Client: What is the target?

Consultant: The SUKH-4 immunity protein from Actinocatenispora thailandica, or possibly one domain of it. The binder is a nanobody.

Client: These are the sequences, each numbered sequentially rather than by an antibody scheme.

Target: MFLANEGLPEQDLLVEYCDWQNVSSIDIGSNSFLSIGNAGDEILGIDTTTARVVAISRIDADIAYIASSVITFAALLEAFTRRYPFLPDKSGPDGFVHAADEFKSELQRIDASALSEDPGFWNDLLMDISIGDYCE

Starting nanobody: EVQLQASGGGLVQAGGSLRLSCAASRSTFSVNLTGWYRQAPGKQRELVASIVLAVLTYYPDSVKGRFAISRDNAENTVYLQMNSLKPEDTAVYYCNTINYDGEQFWGQGTQVTVSS

The two are predicted to dock like this:
Amino acid sequence: MFLANEGLPEQDLLVEYCDWQNVSSIDIGSNSFLSIGNAGDEILGIDTTTARVVAISRIDADIAYIASSVITFAALLEAFTRRYPFLPDKSGPDGFVHAADEFKSELQRIDASALSEDPGFWNDLLMDISIGDYCE
Amino acid sequence: EVQLQASGGGLVQAGGSLRLSCAASRSTFSVNLTGWYRQAPGKQRELVASIVLAVLTYYPDSVKGRFAISRDNAENTVYLQMNSLKPEDTAVYYCNTINYDGEQFWGQGTQVTVSS
């Protein structure tokens, strides 16, 4: 459920939101985006015509797809938060690969297009999980 | 199954105001984004306002400060308040919505004519 001031899950590992009063717009070519925070060093944006969620490079304005809608974005973040920290179920590096694969399956169920870009936002995160970077 | 009904168009003198409405046919209408577009003869359709999460609004420079989009969740209706209207605002106005699963719906257009 999305209300005016509580529509998105709190998150400080993957994304940081700006104050709602500081939301601004950014034009890239013929497309416009609402800037709502940061995804790492990139701008977290919402497409004003499709409601797709993207990351926008501050260096070259390249656009990386994150989610098909604000609701699917919230569900993807919730799935990450529920699974974090990503611990192996068995010893050795294969345990982290298994944890990443299970998360990958859930991402695909939530938003079939989330993994459409490789490299991409979720595929890069899955790689980092598979090598143990999100076990703490 | 969801039908949008845009209304409120008409003839108005320059400097006047109009309020357009975009109502869904069912009260359980779940909307992620509502957009208002306009199209004048011989021109491409252009976005004039968007509202996301009932609070995040966008306006292009051509209408910023004159148009205001708002959503009434109790009536499941989105409004476009148009003030200080100019002859160049003359167009057919359309609303669209994108629901929570990404499906897009368009309403029928409503004619706005601004006389000088």

Where do they meet?

Consultant: Mainly at the target's T48–A51 stretch, strand residues S25 and S32, and helical V70 and I71. All structures and binding outcomes here are predictions, with no measured affinities behind them.

Client: How's binding affected by Y100K in CDR3?

Consultant: Negatively, by prediction. The binder's Y100 rests against target I71, whereas the lysine variant has no reliable pose. A positive charge may suit that spot poorly. The starting nanobody remains the working design.

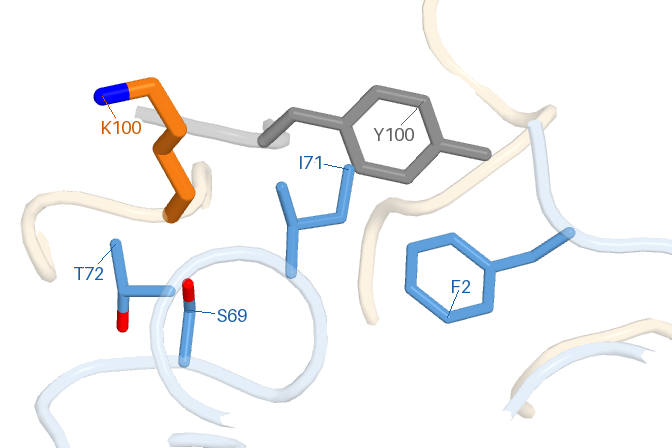
Y100K overlaid on the earlier pose near target S69 and I71, with the old side chain gray, the new orange and target residues blue. Throughout, dashed lines are the polar contacts of just the one model drawn; the text follows the consensus of the predictions, so the two can differ.

Client: What would you expect N32E in CDR1 to do to binding strength?

Consultant: Probably strengthen it. The binder's N32 only grazes target A51, S69 and V70. Glutamate packs against A51, V70 and I71 and hydrogen-bonds to the backbone of the latter two. Its extra reach plausibly brings the carboxylate to backbone NH groups exposed at the start of a helix. This becomes the working design.

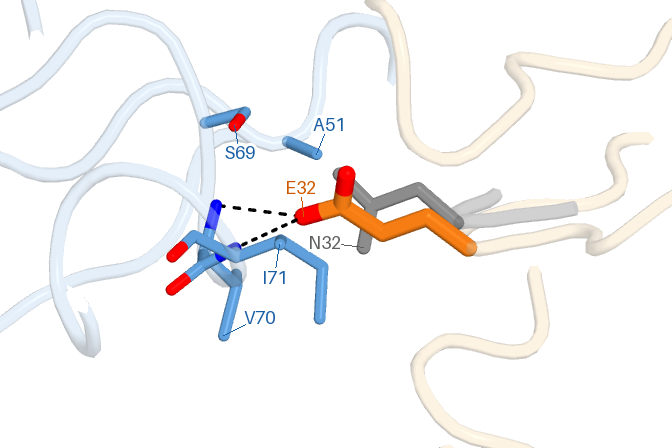
N32E beside target A51, S69, V70 and I71.

Client: Would you expect V52I and A54K in CDR2, with I98V and Q104E in CDR3, to help it engage?

Consultant: Yes, they should help. I52 adds light contact with target I46 and D47, and K54 brushes E6, where alanine had no steady partner. V98 loosens the contact with T50, position 104 stays clear of the target, and the binder's E32 now packs against S69. No single swap can take the credit; all four carry forward.

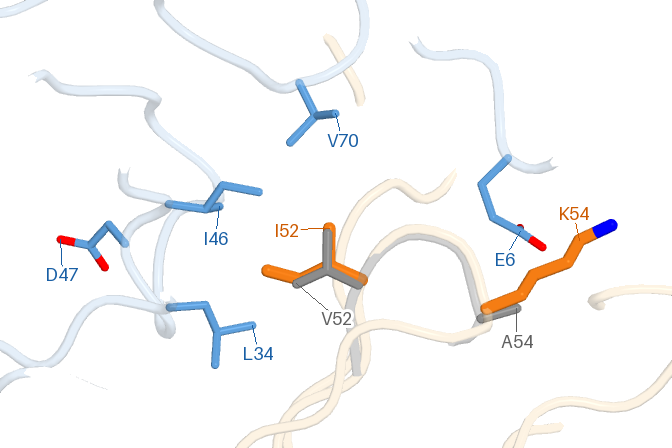
V52I and A54K near target E6, L34, I46, D47 and V70.

Client: Is Y58E in CDR2 something I'd regret ordering?

Consultant: Probably; predicted binding gets much worse. The binder's Y58 lies across target S25, S32, L34 and T48 and hydrogen-bonds to S32. With glutamate, no convincing complex emerges, perhaps because a small, charged side chain cannot replace the ring's broad face.

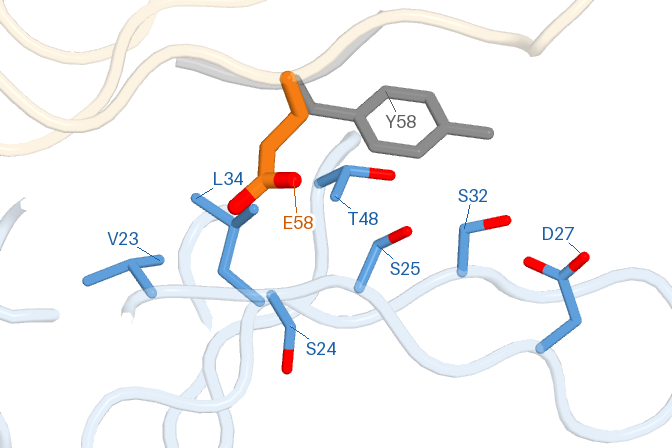
Y58E overlaid on the earlier pose near target S25, S32, L34 and T48.

Client: How's binding affected by L53F, V55I, Y58N and Y100D?

Consultant: Very negatively, in the prediction. In the working design, L53 nestles against target E6, L8 and V70, and V55 against E6. This variant enlarges both, removes the rings at 58 and 100, and has no dependable pose. Crowding or lost packing could be responsible.

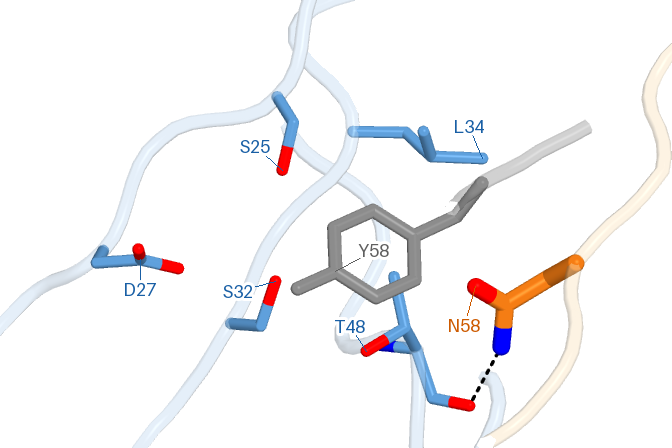
Y58N near target S25, S32, L34 and T48.

Client: What should L56E, T57Y and Y100R do to binding strength?

Consultant: Probably weaken it greatly. The binder's L56 sits against hydrophobic L3, V23 and I36 on the target, an awkward place for a charge. T57, which just skims L34, grows bulky, and 100 turns positive. The pose becomes uncertain, and any of the three could be the cause.

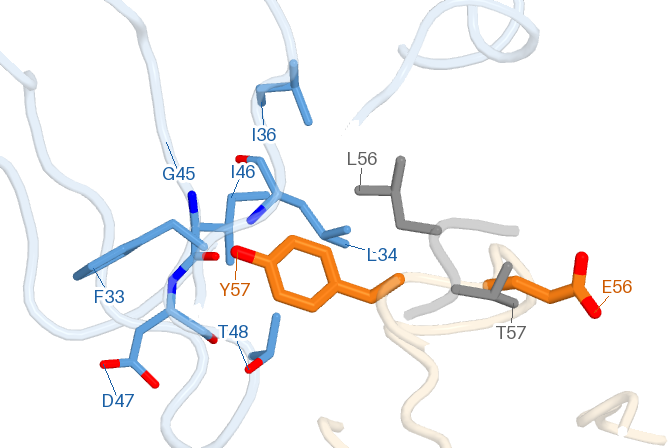
L56E and T57Y overlaid on the earlier pose near target L34, I36 and I46.

Client: Would E32G, L33T, L53S and Y58M help it engage?

Consultant: No, they should hinder it severely. Glycine removes the binder's glutamate and its hydrogen bonds, the leucines facing target T49, A51 and V70 become smaller and polar, and 58 loses its ring. No trustworthy pose remains, plausibly because so many contacts change at once.

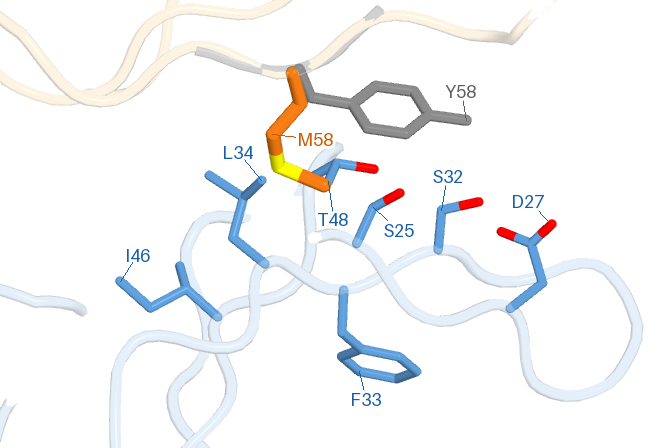
Y58M overlaid on the earlier pose near target S25, S32, L34 and T48.

Client: Would I regret ordering E32N, V55G and V98E?

Consultant: Probably; computed binding is far worse. Asparagine undoes the swap that reached the target's V70 and I71 backbone, glycine removes the side chain against E6, and glutamate puts a charge near T49 and T50. With the binder's placement unresolved, their effects can't be separated.

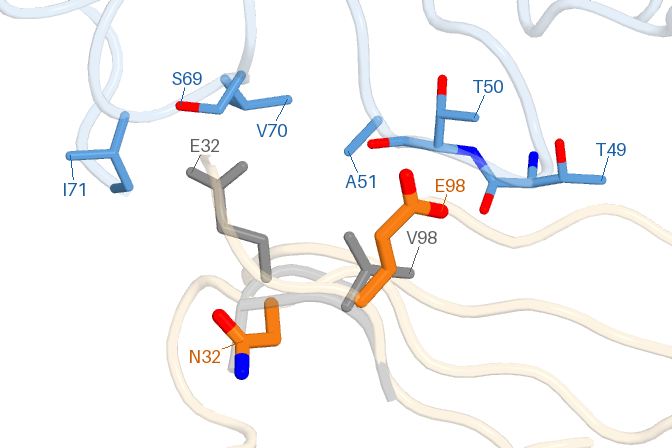
E32N and V98E overlaid on the earlier pose near target T49, T50, V70 and I71.

Client: How's binding affected by L33P in CDR1?

Consultant: It's predicted to suffer badly. Leucine packs against target T49 and A51, while the proline variant finds no clear pose. Proline is shorter and constrains the backbone, so it may both lose that packing and displace the binder's neighbouring E32.

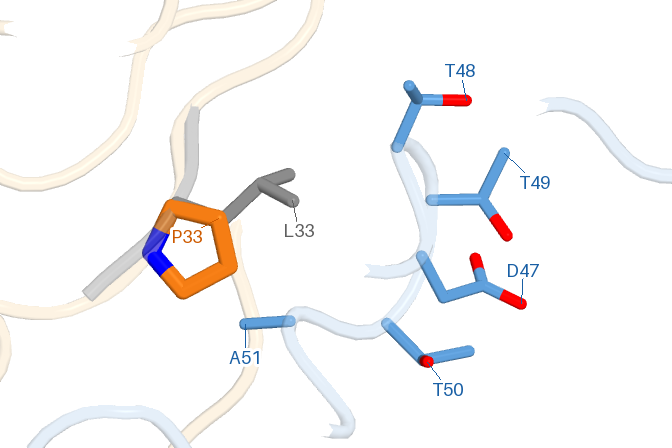
L33P overlaid on the earlier pose near target T49 and A51.

Client: What do you expect E32N, I52V, V55F and Y100V to do to binding?

Consultant: Probably weaken it. Some contacts grow: V52 packs on target I46, F55 reaches W20 as well as E6, and V100 keeps I71 while adding a backbone hydrogen bond to S69. But the binder's N32 loses the hydrogen bonds to V70 and I71, which may outweigh those gains.

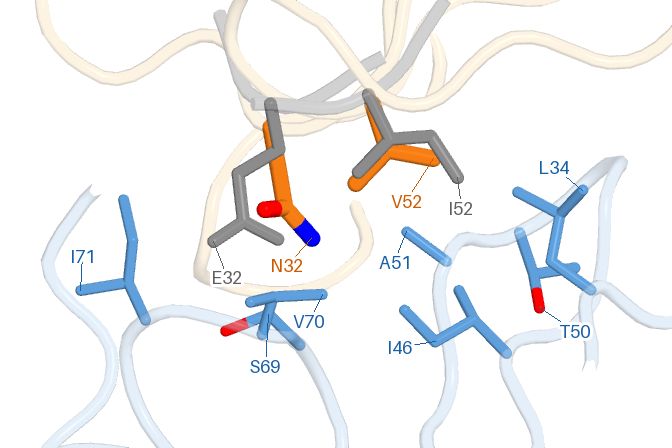
E32N and I52V near target I46, S69, V70 and I71.

Client: Would E32N, I52V, K54A and Y100V help engagement?

Consultant: No, they should hinder it. V100 still meets target I71, but V52 merely grazes V70 and A54 loses touch with E6. The binder's N32 packs against A51 and S69 without glutamate's hydrogen bonds. That fits a preference for glutamate, though this variant doesn't isolate it.

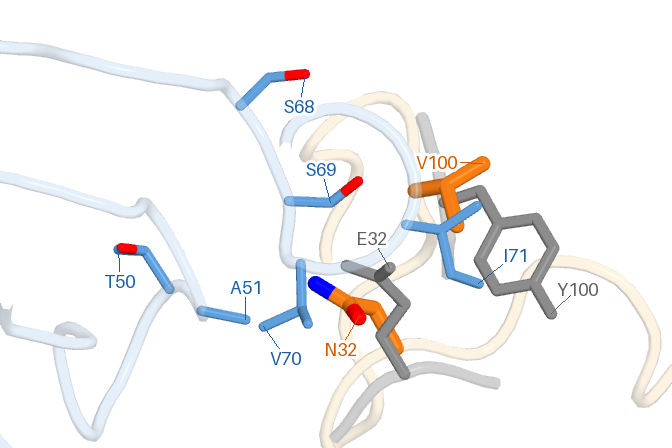
E32N and Y100V near target A51, S69, V70 and I71.

Client: Is S50N in CDR2 one I'd regret?

Consultant: Probably; modelled binding falls sharply. The binder's serine hydrogen-bonds to the backbone of target T48. Asparagine can form hydrogen bonds too, yet gives no credible pose, suggesting too little room or the wrong geometry for its amide.

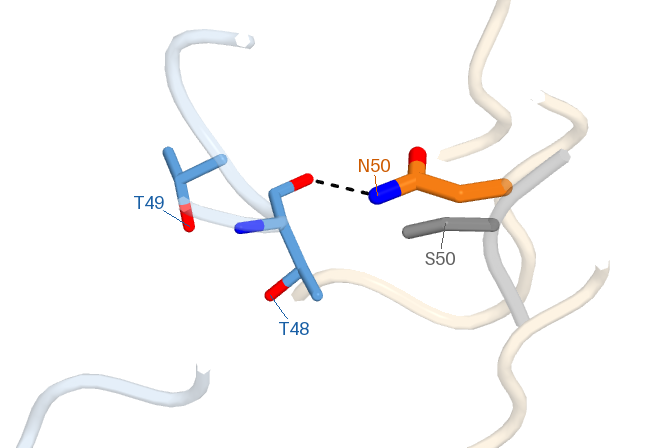
S50N beside target T48 and T49.

Client: How's binding affected by V55S, Y58F and Y100E?

Consultant: Positively, by prediction. S55 replaces packing on target E6 with side-chain and backbone hydrogen bonds. F58 keeps the ring's packing without the bond to S32, so the hydroxyl looks dispensable. E100 retains I71 and adds a backbone hydrogen bond to S69.

Elsewhere, the binder's K54 gains hydrogen bonds to N5 and E6, and L53 reaches I71, while L56 leaves V23. The gain belongs to the set, and all three swaps join the working design.

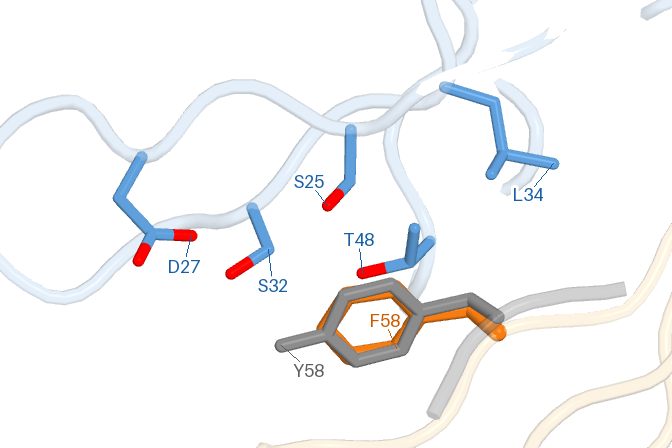
Y58F against target S25, S32, L34 and T48.

Client: What would E32P, I52V and S55D do to binding strength?

Consultant: Probably weaken it a great deal. Proline cannot supply glutamate's hydrogen bonds to target S69, V70 and I71, valine trims the side chain against I46, and aspartate may repel E6. The pose is too uncertain to show which matters most.

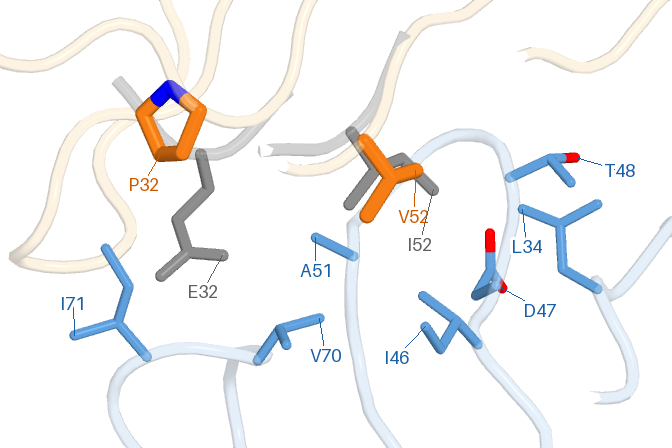
E32P and I52V overlaid on the earlier pose near target I46, V70 and I71.

Client: Would you expect S50F, I52L and L56Q to help it engage?

Consultant: No, they should hinder it greatly. Phenylalanine replaces the hydroxyl bonded to target T48 with bulk, leucine changes the shape against I46, and glutamine makes the contact with F2 polar. No firm pose results. Crowding at the binder's position 50 is plausible but unproven.

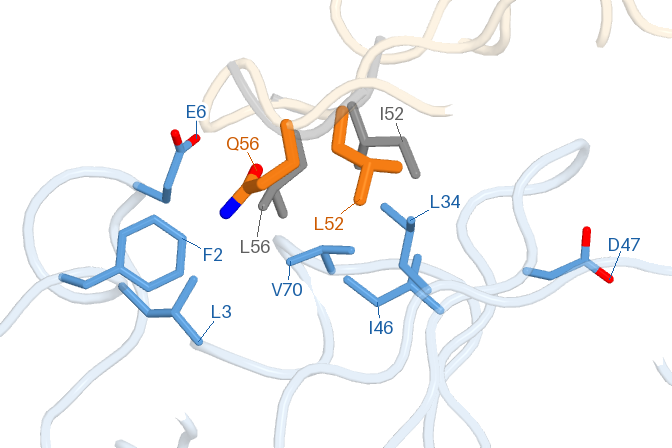
L56Q and I52L overlaid on the earlier pose near target F2, L3 and I46.

Client: Which design comes out best?

Consultant: The one carrying N32E, V52I, A54K, V55S, Y58F, I98V, Y100E and Q104E. Its predicted binding is far better than the starting nanobody's, with moderate confidence in the interface.

Final nanobody: EVQLQASGGGLVQAGGSLRLSCAASRSTFSVELTGWYRQAPGKQRELVASIILKSLTFYPDSVKGRFAISRDNAENTVYLQMNSLKPEDTAVYYCNTVNEDGEEFWGQGTQVTVSS

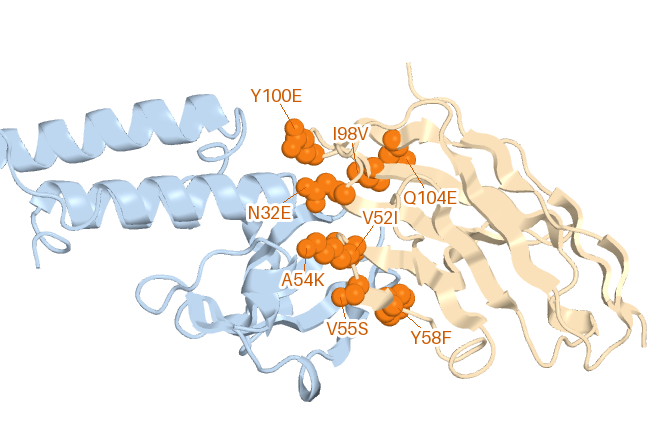
The whole final complex, with the target pale blue, the binder pale orange and the changed side chains as orange spheres.

Client: So what does this target want from a binder?

Consultant: The predictions favor glutamate at binder position 32 to meet the V70–I71 backbone, leucine at 33 against A51, a small serine at 50 for T48, and an aromatic ring at 58 across the target's S25, S32 and L34.

With support only from grouped swaps, they also favor hydrophobic side chains at 52, 53 and 56, facing I46, V70 and F2, lysine at 54 and serine at 55 near N5 and E6, and glutamate at 100 beside I71. They disfavor proline at 33, asparagine at 32 or 50, glutamate at 58 and lysine at 100.